User: The target is a plasmid stabilization protein from Burkholderiales: MITVREFAYSARFAADLKSAPADVQSAVKEALRKLQTNPLAKSLRLHPLKGMPKPAIWKIDVFANKSWQISFEIVGDRAELKRLGTHKSIDRDPR

The starting design is an 80-residue minibinder: MSEFEKLVEELRKFLSGVSYDPEKKIVFIALDSYSDEEKTRILDLVFDNMPEEAPPGDRAGIFIGTEKGRKDFEEALASQ

Backbone model:
């Protein structure tokens, strides 16, 4: 079971966030809050990316339509945020 | 005043467990526990004041966790 109690924000994630539309930024805050309180929330669709080199990289949806996603690595109970982007962007370059 | 110092200033208005490492350019938010209100307010401030200046390499510029988690994180950085 994944438990997220801590965050570390990478420079790449910060840049992705700053470049995103304001409504996306607001939705990201809600998605991260959900990740801390209920990582099994169905709207997050938390799952690992398949076929990636270790360490495992995880992904959540920001919106129900899967248009924006967050990728991160997990170290203990810390989510190390890597990317914010579209489905294609994250699948192509999730780190 | 740097973007990191501005974030620290805003956070310190309501939190005591905030520090900044100017050489590594990492803001540490380290409390033993967080209320739901604190968690929400921290995310609001971080998002509204996210520094554009990148830390060296591909490491975090902002840490949110416990004091134990902060020590573990710093030890991992030192081993690089």
């Amino acid at each position: 079971m994944i438990t997220v109690r801590e965050f570390a924000y990478s420079a790449r994630f910060a840049a992705d966030l700053k470049s995103a539309p304001a409504d996306v930024q607001s939705a990201v805050k809600e998605a991260l809050r959900k990740l801390q309180t209920n990582p099994l929330a169905k709207s997050l669709r938390l799952h690992p990316l398949k076929g990636m080199p270790k360490p495992a990289i995880w992904k959540i949806d920001v919106f129900a339509n899967k248009s924006w996603q967050i990728s991160f690595e997990i170290v203990g109970d810390r989510a190390e945020l890597k990317r914010l982007g579209t489905h294609k962007s994250i699948d192509r370059d999730p780190r | 005043m740097s973007e990191f110092e501005k974030l620290v200033e805003e956070l310190r208005k309501f939190l005591s467990g905030v520090s900044y490492d100017p050489e590594k350019k990492i803001v540490f938010i380290a409390l033993d526990s967080y209320s739901d209100e604190e968690k929400t307010r921290i995310l609001d401030l971080v998002f509204d004041n996210m520094p554009e200046e990148a830390p060296p390499g591909d490491r975090a510029g902002i840490f949110i966790g416990t004091e134990k988690g902060r020590k573990d994180f710093e030890e991992a950085l030192a081993s690089q």

How does it sit on the target?

Advisor: The binder's third strand pairs with a target strand, making backbone hydrogen bonds from G61 and I62 to target Y9 and from I64 to target F7. On the binder's second helix, F47 nestles among target Y9, L17, V28, K29 and L32, while D44 forms a salt bridge with target K29. Binder F63 and F73 rest against target R78. These structures, and every verdict on whether binding rises, falls or holds, are computed rather than measured.

User: With that as the baseline, what does T66S do?

Advisor: It is predicted to diminish binding sharply. Binder T66 sits in a loop and hydrogen-bonds to target E6. Serine keeps the hydroxyl but lacks the methyl, which may help orient it. The candidate has no reliable pose, so that remains a guess.

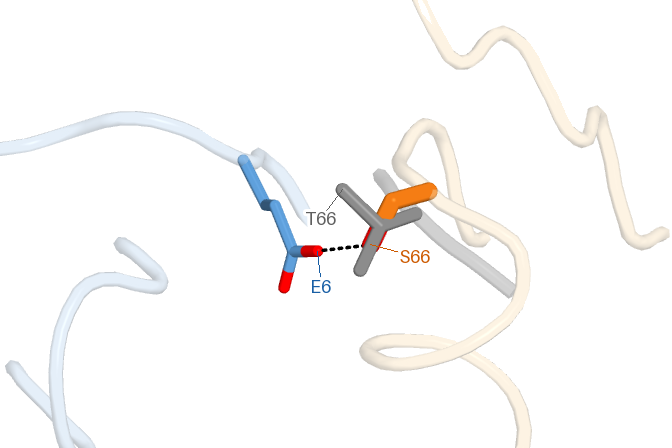
T66S beside target E6, with the old side chain gray, the new one orange and the target blue. Dashes in these pictures mark polar contacts in a single prediction; the description keeps to bonds found in a majority of the models.

User: What about F47L?

Advisor: This candidate is predicted to bind worse. Leucine is hydrophobic but smaller, and probably fills less of the pocket between target Y9 and L32. No dependable placement emerges to confirm that.

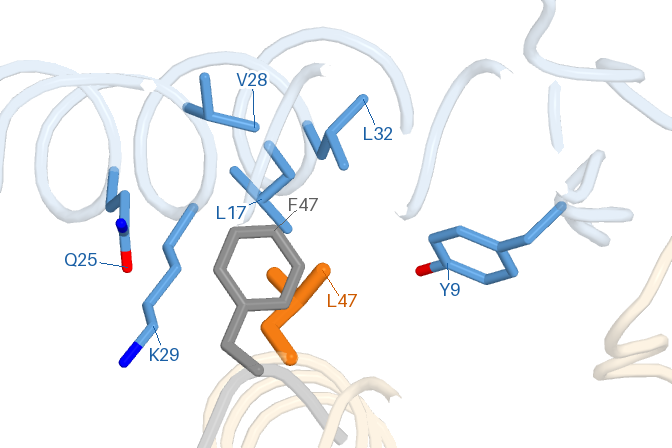
F47L among target Y9, L17, V28, K29 and L32.

User: And V46I/I64V?

Advisor: The pair is predicted to boost binding greatly and becomes the baseline. On the second helix, V46 only grazes target Y9, whereas the longer isoleucine presses against it. Binder V64 keeps the backbone bond to target F7 but gives up contact with Y9, as does binder M50. The packing around that tyrosine may fit better, though this candidate cannot separate the two substitutions.

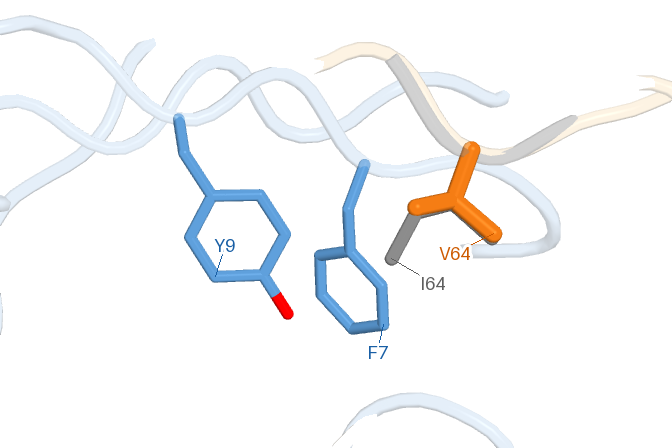
I64V beside target F7 and Y9.

User: How does F47N fare?

Advisor: It is a far poorer predicted binder. The baseline's ring lies against target L17, V28, K29 and L32, a largely greasy surface that presumably suits a small polar amide badly. Where this candidate would sit is uncertain.

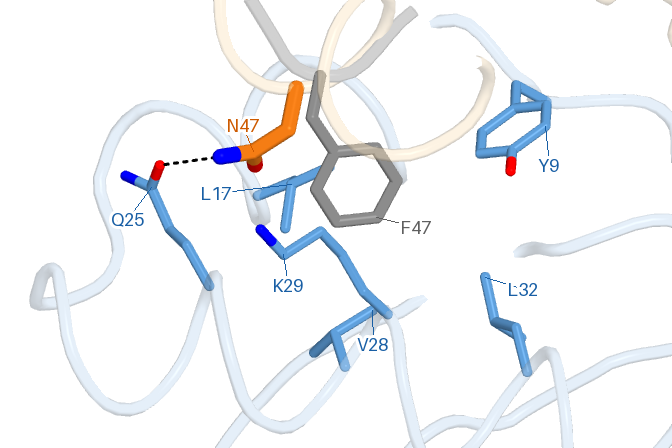
F47N among target Y9, L17, V28, K29 and L32.

User: What happens with E52S?

Advisor: It is predicted to bind better and is carried forward. The binder's loop glutamate lies against target K18 and forms a salt bridge with it, while serine hardly reaches that lysine. Losing a charge pair does not explain the gain, but it suggests the pair is dispensable.

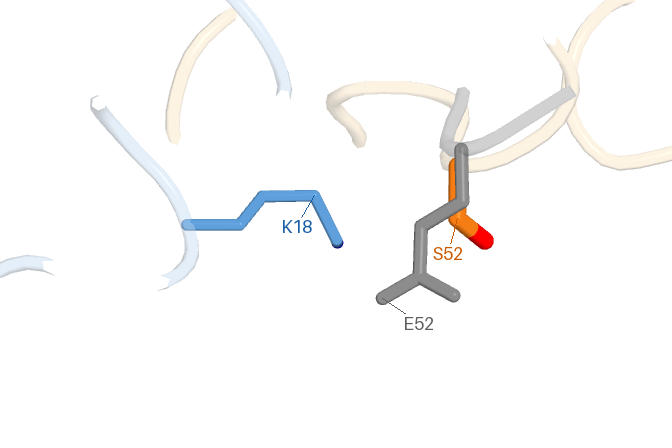
E52S beside target K18.

User: What does T40D do?

Advisor: Predicted binding is about the same, so the baseline stays. On the second helix, threonine merely brushes target R33, whereas aspartate forms a salt bridge with it. Binder L43 also gains contact with target K29. The cost of pulling the charges out of water may cancel their attraction.

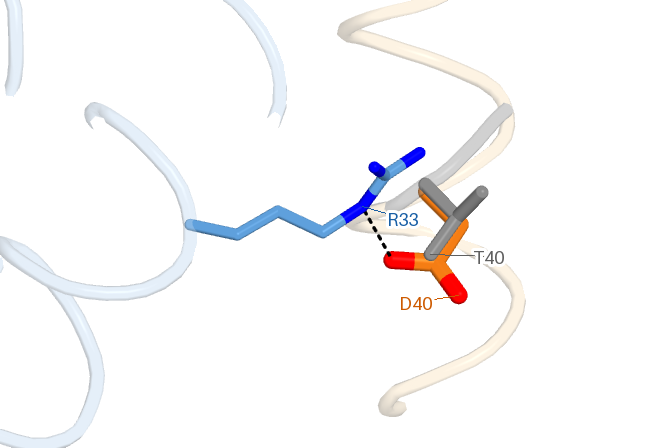
T40D beside target R33.

User: And R59M/G69A?

Advisor: Together they are predicted to diminish binding greatly. In the baseline, loop residue R59 makes a backbone hydrogen bond with target A11, and G69, on the third helix, skims target E6 and R78. The candidate cannot be placed reliably, and either substitution could be responsible.

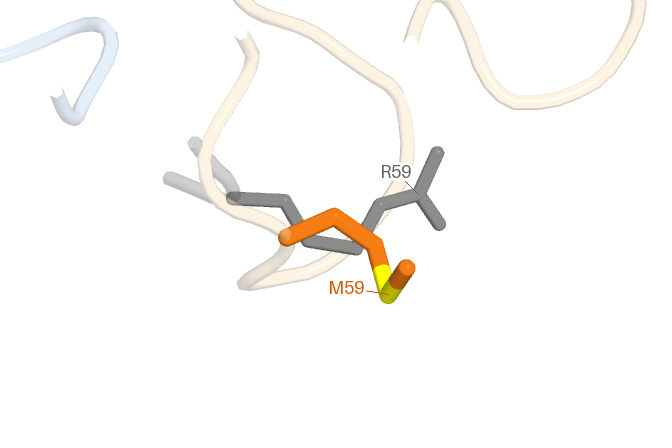
R59M, with no target residue near enough to be drawn.

User: How about G61L?

Advisor: This is a better predicted binder and the new baseline. Leucine keeps the strand's backbone bond to target Y9 and adds a side chain against target A11. Binder P55 loses contact with A11, and binder A60 with target A8. The new hydrophobic contact may outweigh those losses, and replacing flexible glycine may steady the strand.

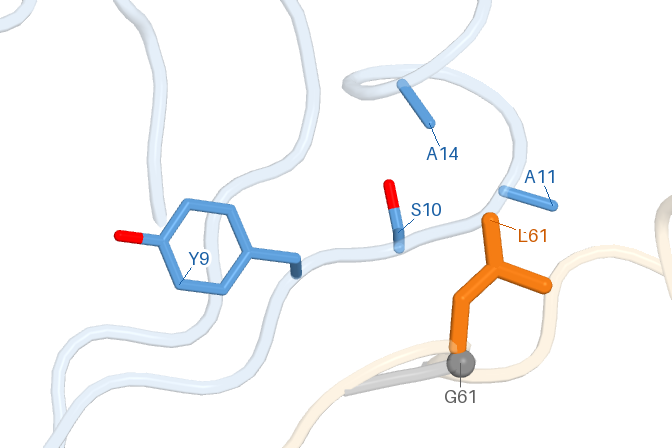
G61L near target Y9, S10, A11 and A14.

User: What does F47W give?

Advisor: It is predicted to bind much worse. Tryptophan keeps the phenylalanine's neighbors, reaches target Y9 and hydrogen-bonds to the backbone of target Q25. Binder V64 also gains Y9, but binder I46 loses it and binder L43 leaves target L32. The larger ring may push the rest of the helix out of place.

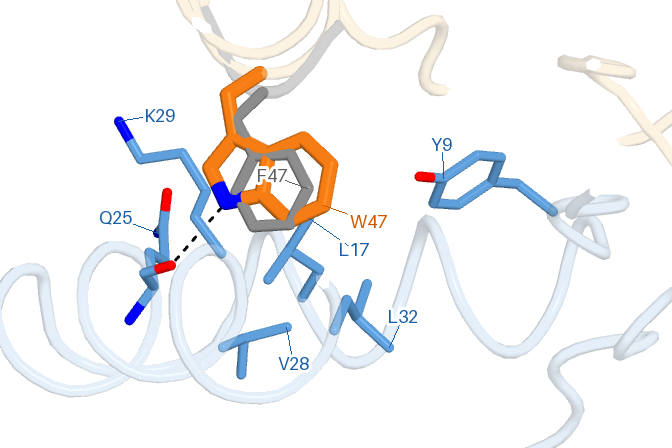
F47W among target Y9, L17, Q25, V28, K29 and L32.

User: And F47L on the present baseline?

Advisor: Here it is a much poorer predicted binder. Leucine still touches target L17, V28, K29 and L32 but misses Q25. Nearby, binder D44 switches its salt bridge from target K29 to R33, binder D48 takes up K29, and binder M50 trades packing on target K18 for Y9. This looks like an adjustment around an underfilled pocket.

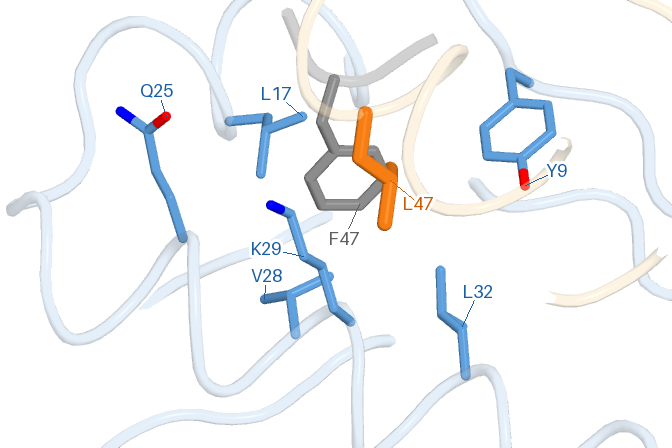
F47L with target Y9, L17, Q25, V28, K29 and L32 around it.

User: What about I62M?

Advisor: That substitution is predicted to diminish binding. Methionine retains both the backbone bond and the side-chain contact with target Y9, yet binder K39 and L43 part from target Q36 and L32, respectively. Branched isoleucine favors strands and may support the binder's helix better, though the local contacts show no cause.

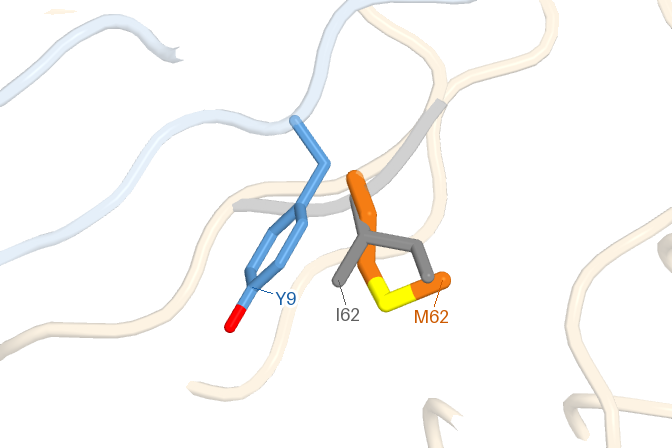
I62M beside target Y9.

User: How does F47R do?

Advisor: It is predicted to bind far worse. The binder adopts a different pose, with arginine against target R5 instead of in the pocket. Burying a charge among target L17, V28 and L32 is probably too costly.

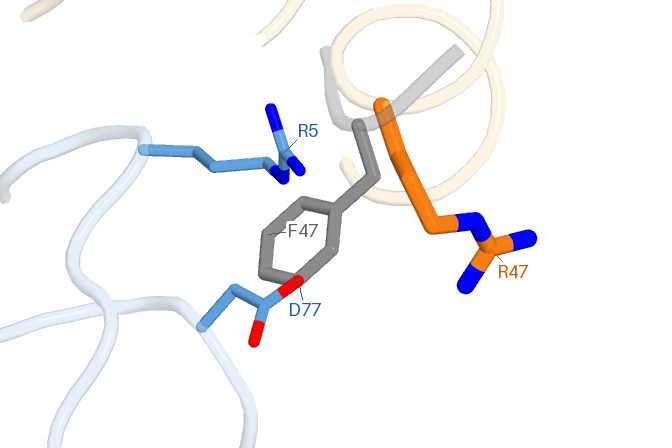
F47R near target R5 and D77, with the old binder laid onto the new pose.

User: And F47N on this baseline?

Advisor: It is a poorer predicted binder. Asparagine hydrogen-bonds to the backbone of target Q25 and touches K29, but loses target L17, V28 and L32. Binder M50 gains target Y9, and binder L61 gains target S10 and A14, apparently too little to replace the ring's hydrophobic packing.

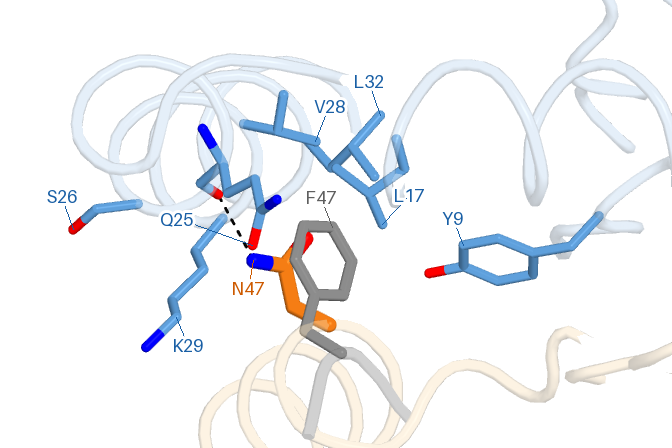
F47N among target Y9, L17, Q25, V28, K29 and L32.

User: What comes of K39N/F63Q?

Advisor: The pair is predicted to diminish binding severely. Binder K39 leans on target Q36, while asparagine finds no lasting partner. On the strand, F63 covers target E6 and R78, while glutamine only skims target F7 and A8. Binder F73 also loses target A8 and R78. Disruption of this aromatic patch is a plausible cause, but neither substitution is isolated.

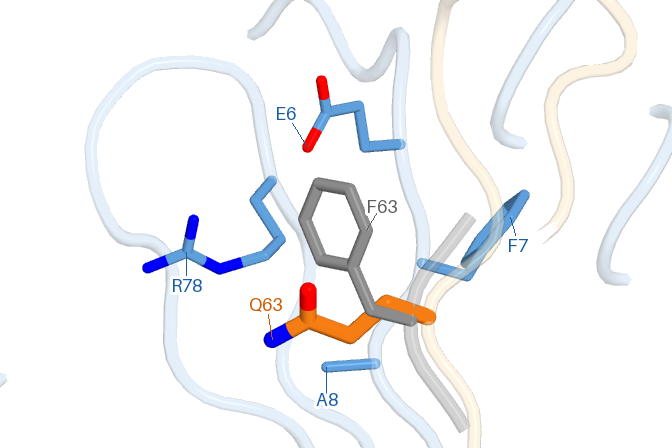
F63Q near target E6, F7, A8 and R78.

User: How about I46M?

Advisor: Predicted binding is essentially unchanged, and the baseline keeps isoleucine. Methionine also reaches target Y9. Binder D36 gains a salt bridge with target R33 and binder K39 shifts from target Q36 to R33, while binder L43 and F47 lose target L32. These gains and losses may balance.

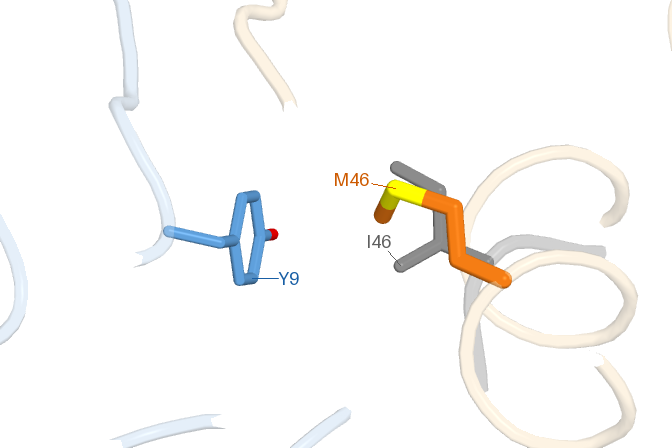
I46M beside target Y9.

User: What does V64I do?

Advisor: It is predicted to bind about equally well, so valine stays. Both residues make the backbone bond to target F7. Binder F47 and M50 gain target Y9, while binder L43 loses target L32. Since this reversal matters so little, V46I probably supplies the gain in V46I/I64V, although the surrounding sequence now differs.

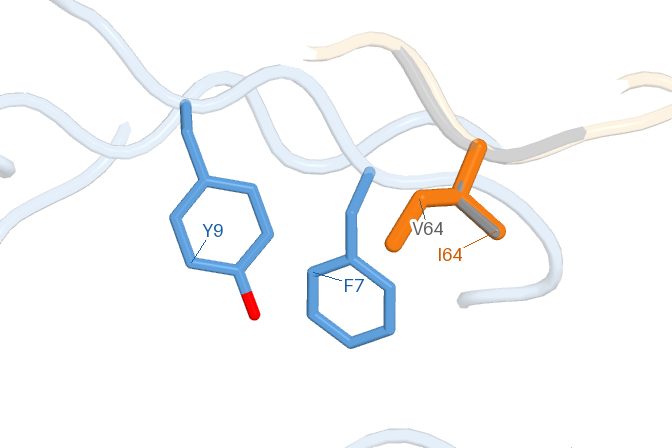
V64I beside target F7 and Y9.

User: Which design is best overall?

Advisor: The baseline carrying V46I/E52S/G61L/I64V is predicted to bind far better than the start, with a confidently modelled interface.

Its sequence is: MSEFEKLVEELRKFLSGVSYDPEKKIVFIALDSYSDEEKTRILDLIFDNMPSEAPPGDRALIFVGTEKGRKDFEEALASQ

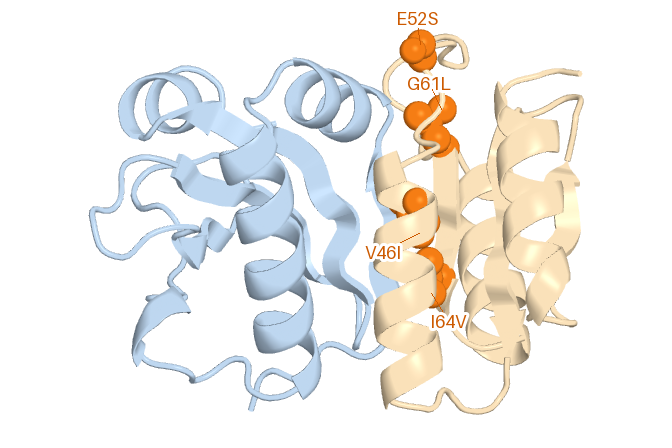
The whole final complex, with the target pale blue, the binder pale orange and the side chains that differ from the start as orange spheres.

User: What does this target want from a binder?

Advisor: The predictions favor phenylalanine at binder position 47, in the pocket formed by target L17, Q25, V28, K29 and L32. The smaller, larger, polar and charged replacements tried all fare worse. Beside it, position 46 suits a hydrophobic side chain long enough to reach target Y9, either isoleucine or methionine.

They also favor a binder strand paired with target F7 and Y9, with leucine at 61 against target A11, isoleucine over methionine at 62, and valine or isoleucine at 64. Threonine is preferred to serine at 66, next to target E6. Binder F63 and F73 against target R78 look worth keeping, as do binder K39, R59 and G69, though that evidence comes only from paired substitutions.

Avoid trading this close fit for extra polar contacts. A new salt bridge at binder position 40 brings no predicted benefit, serine is favored over a salt-bridging glutamate at 52, and a new hydrogen bond at 47 does not make up for losing phenylalanine.